The target is a NACHT LRR and PYD domain-containing protein from Euteleosteomorpha, possibly a single domain of it.

Target sequence: MKDQSVQEEIREYLTSEDRSKILSLAHCSALAYTLQISEVVLDVFDLKEYKTSEEGRRRLLPAVRGCRKALLTDCELTDTSCEVLVPALSSNSSHLRELDLSNNDLKDSGVKLLSTGLGNPHCKLETLRSVFFYLISK

Starting minibinder: SAETDREAQRNLRKLRRAVRLYGRFKDRLEADPRTWKLADDLEIAIGRAVIEYAKWQKARNTPEAARKAEAFRKKIEPLLKAARRVKKAMGQ

Co-folded model of the target and the binder:
Amino acid sequence: MKDQSVQEEIREYLTSEDRSKILSLAHCSALAYTLQISEVVLDVFDLKEYKTSEEGRRRLLPAVRGCRKALLTDCELTDTSCEVLVPALSSNSSHLRELDLSNNDLKDSGVKLLSTGLGNPHCKLETLRSVFFYLISK
Amino acid sequence: SAETDREAQRNLRKLRRAVRLYGRFKDRLEADPRTWKLADDLEIAIGRAVIEYAKWQKARNTPEAARKAEAFRKKIEPLLKAARRVKKAMGQ
Repeated sequence: MKDQSVQEEIREYLTSEDRSKILSLAHCSALAYTLQISEVVLDVFDLKEYKTSEEGRRRLLPAVRGCRKALLTDCELTDTSCEVLVPALSSNSSHLRELDLSNNDLKDSGVKLLSTGLGNPHCKLETLRSVFFYLISK
Repeated sequence: SAETDREAQRNLRKLRRAVRLYGRFKDRLEADPRTWKLADDLEIAIGRAVIEYAKWQKARNTPEAARKAEAFRKKIEPLLKAARRVKKAMGQ
């Protein structure tokens, strides 16, 4: 459930392109929602650009569906984060083509979940950076 | 079929070697503007092959297995080409 004031603040945040402001959890949820329903597909979603907490970053992850390239490097992502990412890999409506997961401790369980999404016939991903060794080690 | 699986496993070994080559030389290639693109090209080729490998692995016990193994095979020659360029630049 989103506050209308929060939604107005997110629209202003996106318009300003100023990323120095720390986002609350409510703002992260509103931002992720706004990016997912936008008719304009982002070229790049760089998660480090958004100043917030670990939980805020987790709430932003669904936004990757609305971008072509997702830079998720060094974002303290975990195996539970991969649960949120799999729909973006598996969905016919996802625009995602490029994914960078460098410097996250996703563990074997997270990589296994990602493998499921990568194997989906609807997966449009063209480029994957990092995690190669774990994906091909079996 | 057993023949299809053996070919896919051979291609997986080629993919594994390319990943090790990338890990060994990534930092050196990226530090030099004359070779930076070679690291990027190899990483892209690896990622494309890994994606098709994942699709084949999911489909192994289905009627789609042969088609997915062929899609994976098609990513191997560009991978080897990118790997050869890195080997040449690094004196390998």

All structures here are computer models, and every effect on binding is predicted from them rather than measured.

The first mutant carries D40S and E43K in the binder's second helix, and predicted binding is weaker. In the parent sequence, Asp40 and Glu43 both form salt bridges with the target's Arg129, and Glu43 also lies against target Phe132. The mutant has no reliable docked position. Removing both acids and putting a lysine beside the arginine plausibly turns attraction into repulsion, though the two effects cannot be separated. The parent sequence stays.

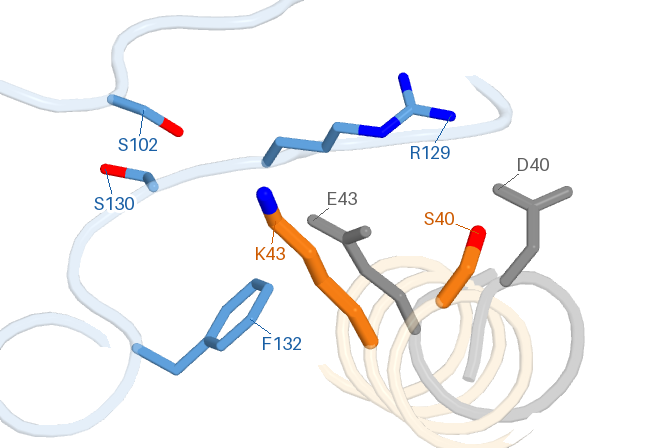
E43K and D40S near target Arg129, Ser130 and Phe132, with old side chains gray, new ones orange and target residues blue. Dashes in these pictures mark polar contacts in a single prediction; a bond that most other predictions lack is treated as absent in the text.

With Q57K, K58Y and K74R, the ranking is about the same, and the substitutions are dropped. Lys58, on the second helix, touches only the target's Gly119, whereas the tyrosine ring spreads across Gly119, Asn120 and Pro121. However, binder Lys55 loses its contact with Gly119 and its hydrogen bond to the backbone of target Cys123, so gains and losses may cancel. Neither Lys57 nor Arg74, on the third helix, holds a lasting contact.

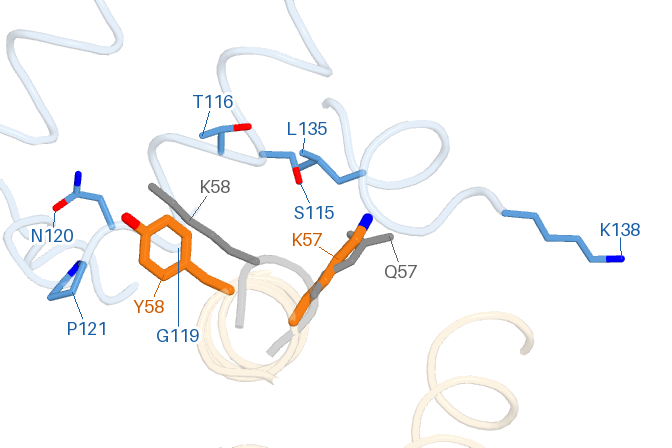
K58Y and Q57K with target Ser115, Gly119, Asn120, Pro121 and Lys138.

V50E with Q57M also leaves predicted binding essentially unchanged. Val50, in the middle of the second helix, rests on the target's Phe132 and Leu135. Glutamate instead hydrogen-bonds to the backbone of target Phe133 and lies against Phe133 and Tyr134, while Met57 makes no stable contact. The first helix changes partners too, giving up contacts with target Ile136 and finding Tyr134 and Leu135. This end of the target seems able to settle in more than one way. Neither substitution is kept.

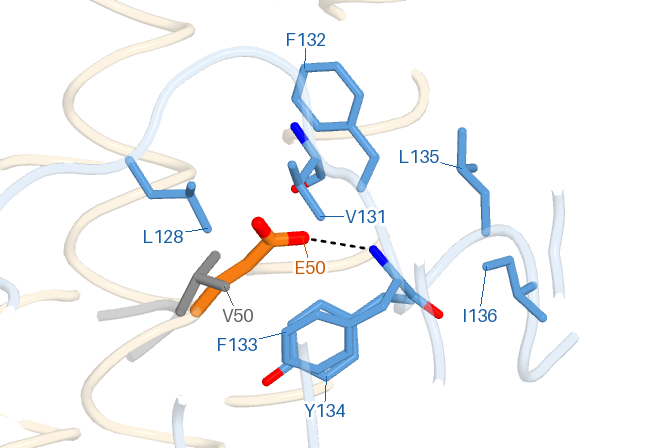
V50E among target Phe132, Phe133, Tyr134, Leu135 and Ile136.

The combination of E43M, Y53M and K55L comes out far behind in the prediction, with no well-defined complex. It alters contacts all along the second helix: Glu43 with the target's Arg129, Tyr53 with Ile136, and Lys55 with the Cys123 backbone. Methionine cannot form the salt bridge, and a leucine side chain cannot donate a hydrogen bond. Losing polar anchors at both ends is a likely cause, but no single substitution can be blamed.

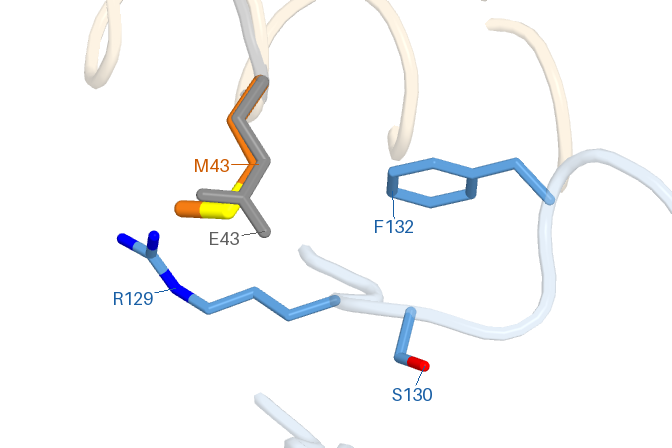
E43M, laid onto the earlier design's pose, beside target Arg129, Ser130 and Phe132.

L15A, E43V and I46V together are predicted to weaken binding greatly, and again the binder finds no dependable placement. In the parent sequence, Leu15 on the first helix leans on the target's Ile136, and Ile46 on Phe132. Both are shortened, which probably loosens the hydrophobic fit, while valine at 43 offers nothing polar to target Arg129.

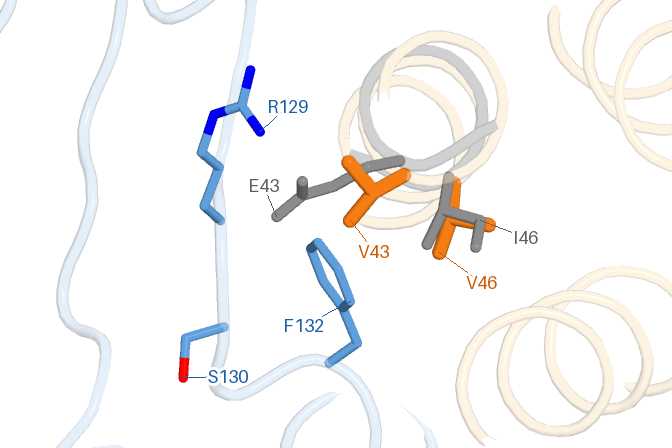
E43V and I46V, laid onto the earlier design's pose, near target Arg129, Ser130 and Phe132.

Pairing R16F with K55P makes predicted binding much weaker. Arg16, on the first helix, donates hydrogen bonds to the backbone of the target's Ile136 and Ser137, which a phenyl ring cannot do. Proline removes the Lys55 side chain that reaches target Cys123, and it lacks the backbone NH needed to continue a regular helix. The model cannot place this mutant with confidence, so these explanations remain inferences.

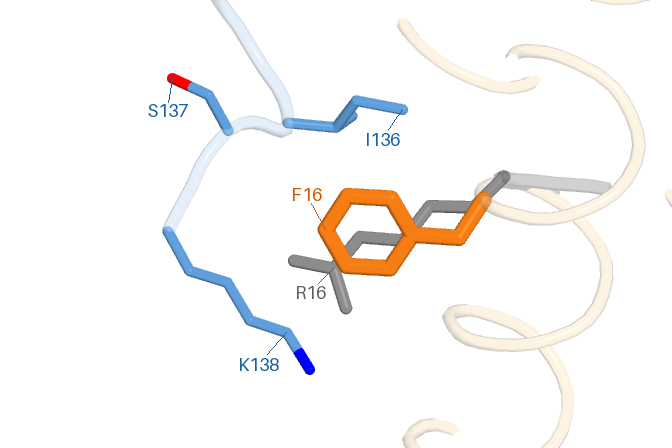
R16F beside target Ile136, Ser137 and Lys138.

A mutant with R16H and K58I ranks level with the parent sequence and is set aside. Histidine preserves both the packing and the backbone hydrogen bond with the target's Ile136, though not the bond to Ser137. Ile58 touches target Gly119 just as lysine does, and binder Val50 picks up Ile136. Apparently neither position needs its long, basic side chain.

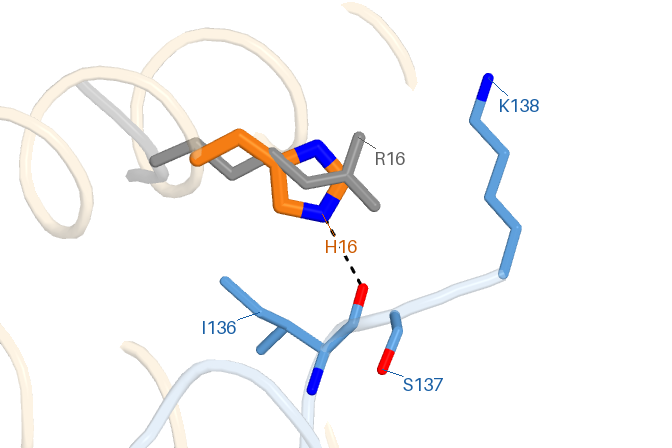
R16H beside target Ile136, Ser137 and Lys138.

K26R with K58Y ranks better and becomes the parent sequence. Tyr58 extends the lysine's contact with target Gly119 to Thr116, Asn120 and Pro121, although binder Lys55 loses its bond to the Cys123 backbone. A flat ring suits the exposed backbone around a glycine and a proline. Yet K58Y brought no net gain alongside Q57K and K74R, so it cannot simply take the credit. Position 26, on the first helix, has no persistent target contact with either side chain in these models.

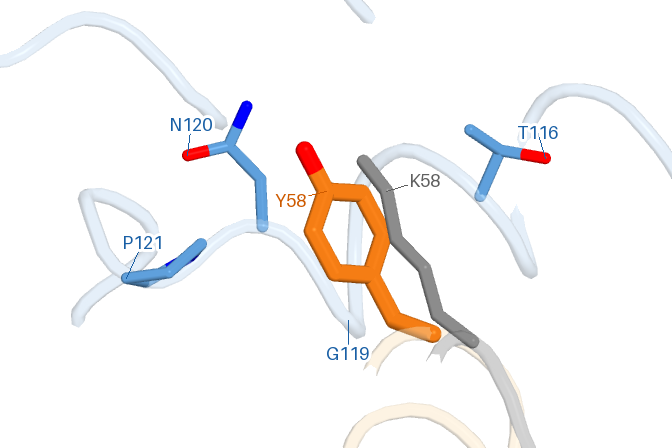
K58Y with target Thr116, Gly119, Asn120 and Pro121.

Adding L12R, R34E and E43N is predicted to strengthen binding, and all three are carried forward. Leu12, on the first helix, has no stable partner in the current parent sequence, but arginine reaches the backbone of the target's Leu135 and lies along Lys138. Asn43 gives up the salt bridge while staying against target Arg129, so an acid is not essential here. Binder Ile44 now touches Arg129 as well, and Arg26 gains a hydrogen bond to target Asn103. Glu34 sits in a loop without target contacts. The new interactions may together outweigh the lost ion pair.

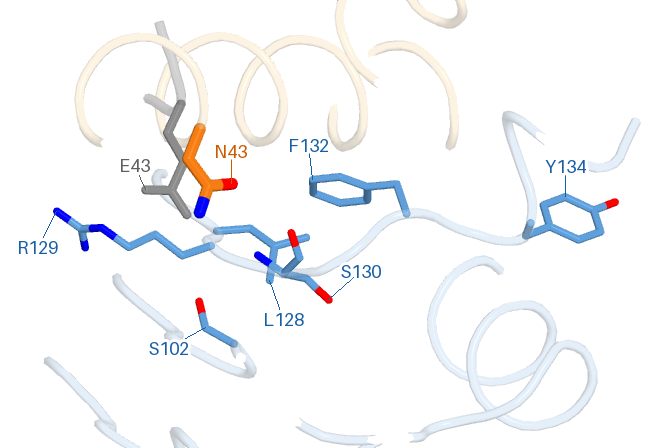
E43N with target Ser102, Arg129, Ser130 and Phe132.

R12L and R16K produce no appreciable change in the prediction and are not retained. Leu12 loses the arginine's contacts with the target's Leu135 and Lys138. Lys16 only grazes target Ile136 and Lys138, where Arg16 packed on the former and bonded to the backbone of the latter. That so much can go at so little cost suggests these contacts are secondary, and that Arg12 alone does not explain the previous gain.

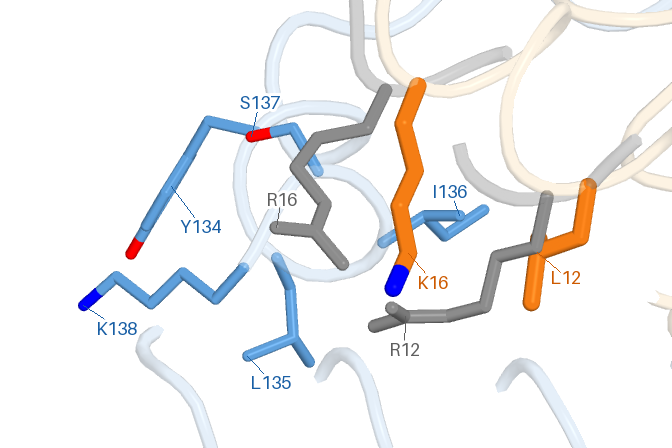
R16K and R12L along target Leu135, Ile136, Ser137 and Lys138.

The mutant with D32N and E52R comes out ahead in the prediction and takes over as the parent sequence. Loop position 32 makes no lasting target contact before or after. Arg52, on the second helix, just brushes the target's Leu125 and Glu126, and replacing an acid with a base near that glutamate may improve the electrostatics. Meanwhile binder Ile46 and Val50 settle on target Phe133, with Val50 leaving Phe132 and gaining Ile136. The substituted residues' own contacts are too faint to explain the improvement.

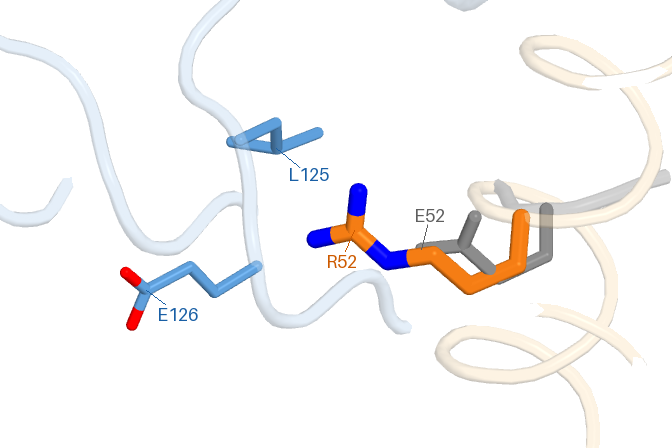
E52R near target Leu125 and Glu126.

Predicted binding is weaker with T4V, Y22W and A54Y, so the parent sequence stands. On the first helix, position 4 makes no stable contact and position 22 only skims target Ser130 with either ring. Ala54, on the second helix, sits against the target's Leu118. Tyrosine there adds Ser115 and Leu135, including a backbone hydrogen bond to Leu135, but binder Ile46 and Val50 both lose target Phe133. The large ring may win local contacts at the expense of the neighboring hydrophobic fit.

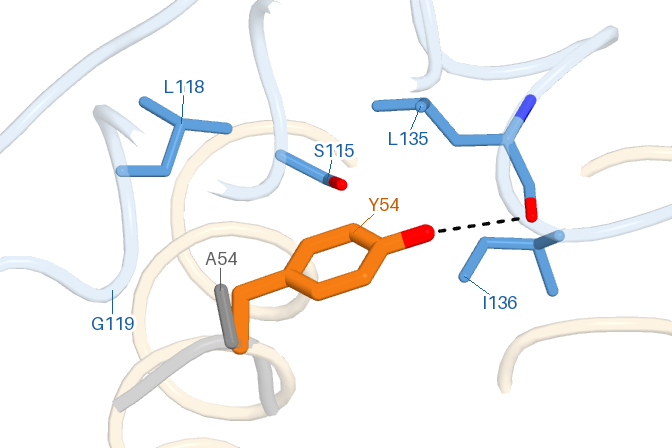
A54Y among target Ser115, Leu118, Leu135 and Ile136.

I51A with Y53F ranks far worse, and no convincing complex emerges. In the parent sequence, Ile51 on the second helix covers the target's Leu125, Glu126, Thr127 and Leu128, a stretch that alanine is too short to span. Phe53 loses only the hydroxyl and keeps the ring that lay on target Ile136. The loss of Ile51 is therefore the likelier cause, although it is not tested alone.

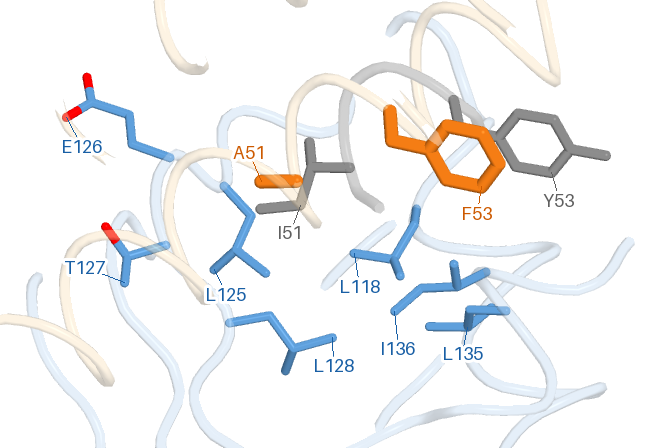
I51A and Y53F with target Leu125, Glu126, Thr127, Leu128 and Ile136.

R16Q and Y58R leave the prediction about where it was and are not adopted. Gln16 gives up the arginine's contact with the target's Ser137. Arg58 retains target Gly119 but not Asn120 or Pro121. Both positions seem tolerant, and the tyrosine's broader footprint does not look indispensable.

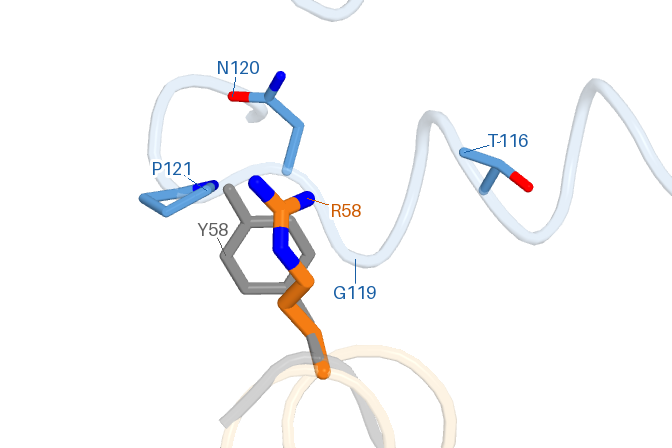
Y58R with target Gly119, Asn120 and Pro121.

Introducing N43E and I44T is predicted to weaken binding. Glu43 restores the salt bridge with the target's Arg129, and Thr44 hydrogen-bonds to that arginine where isoleucine packed against it. But the Asn43 bond to the backbone of target Ser130 disappears, as does the Arg26 bond to target Asn103, and binder Ile46 and Val50 shift from target Phe133 to Phe132. Extra polar bonds to Arg129 apparently do not repay this rearrangement, and the parent sequence is kept.

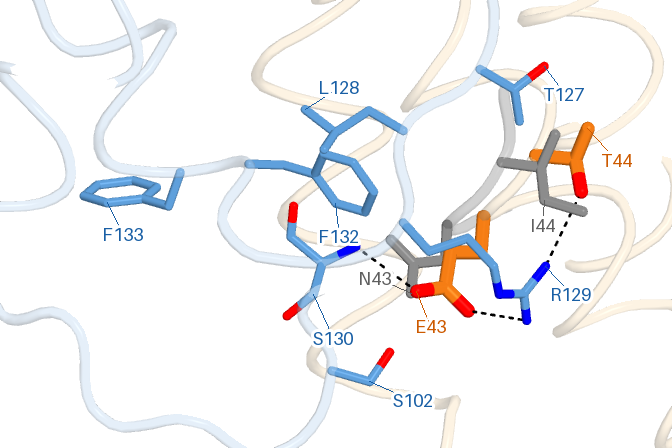
N43E and I44T with target Arg129, Ser130, Phe132 and Phe133.

R12S with N43F falls far behind in the prediction. Ser12 is too short to replace the arginine's backbone bonds to the target's Ile136, Ser137 and Lys138. Phe43 lies against target Ser102, Arg129 and Ser130 but cannot keep the hydrogen bond to Ser130. Binder Arg26, Ile46 and Val50 also lose target Asn103, Phe133 and Ile136, respectively. Since Arg12 was dispensable earlier, suspicion falls on position 43, where every hydrophobic replacement has accompanied a large predicted loss.

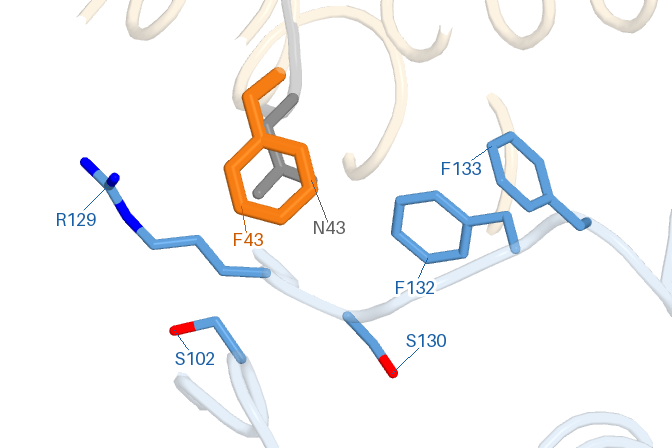
N43F among target Ser102, Arg129, Ser130 and Phe133.

With D40E and K55P, predicted binding is again much weaker. Glu40 keeps the salt bridge to the target's Arg129. In this parent sequence, Lys55 hydrogen-bonds to the backbone of target Leu118, Asn120 and Cys123, at the end of a helix where free carbonyls welcome a positive charge. Proline still touches Leu118 and Gly119 but makes none of those bonds. Binder Arg12, Asn43 and Tyr58 each lose a contact too, consistent with a distorted helix. Proline, present in both this mutant and an earlier poorly ranked one, is the probable cause.

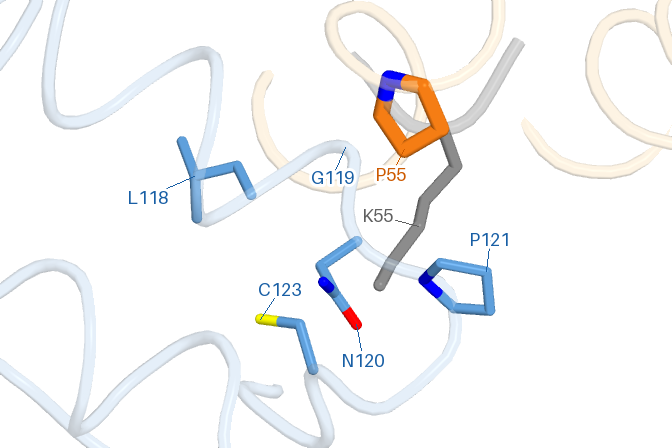
K55P with target Leu118, Gly119, Asn120 and Cys123.

V19I, N43Q and Y53E rank on a par with the parent sequence, which remains in place. Ile19, on the first helix, loses valine's contacts with the target's Phe133 and Tyr134, and Glu53 loses tyrosine's contact with Ile136. Gln43 stays against target Arg129 without the bond to Ser130. The contacts do not explain why so little changes, but the result suggests that Tyr53 is dispensable and that either amide serves at 43.

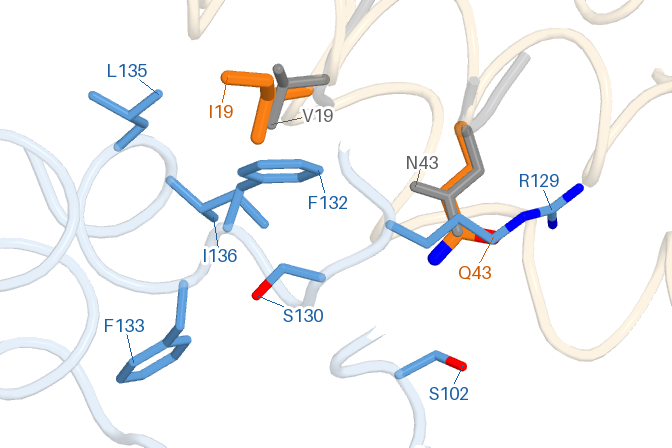
N43Q and V19I with target Arg129, Ser130, Phe133 and Ile136.

The best design carries L12R, K26R, D32N, R34E, E43N, E52R and K58Y. It ranks far better than the starting minibinder, and its interface is modelled with confidence.

Final sequence: SAETDREAQRNRRKLRRAVRLYGRFRDRLEANPETWKLADDLNIAIGRAVIRYAKWQYARNTPEAARKAEAFRKKIEPLLKAARRVKKAMGQ

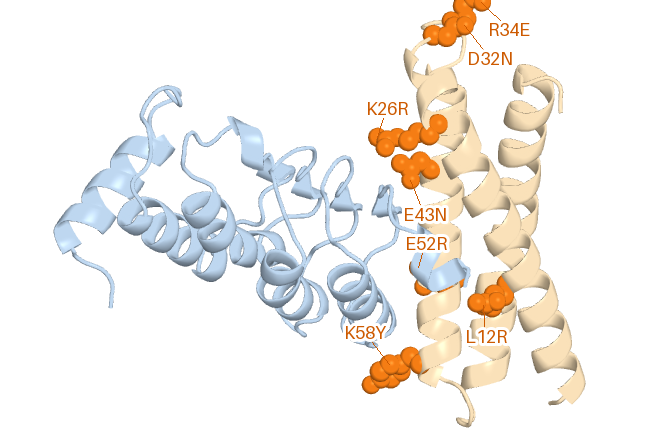
The whole final complex, with the target pale blue, the binder pale orange and side chains that differ from the start as orange spheres.

The predictions favor a binder whose second helix carries the interface, with polar anchors on either side of a hydrophobic middle. At one end, the target's Arg129 is best met by an acid at binder position 40, a neutral amide at 43 and isoleucine at 44. In the middle, the favored arrangement puts Ile46 and Val50 on target Phe133, a substantial aliphatic side chain at 51 across target Leu125 to Leu128, and a small one at 54 against target Leu118. At the other end, Lys55 supplies hydrogen bonds to the target's backbone, and a basic residue at 52 near target Glu126 may help.

Around the edges, the best-ranked design has Arg26 reaching target Asn103, Arg12 at the target's C-terminal backbone and Tyr58 over target Gly119 to Pro121, although positions 12, 16, 19, 53 and 58 all tolerate some change. The predictions argue against proline at 55, hydrophobic or basic residues at 43, trimming Ile51, and bulk at 54 that gains contacts while disturbing the packing on Phe133. Because every substitution was made in combination, these preferences are inferences rather than isolated effects.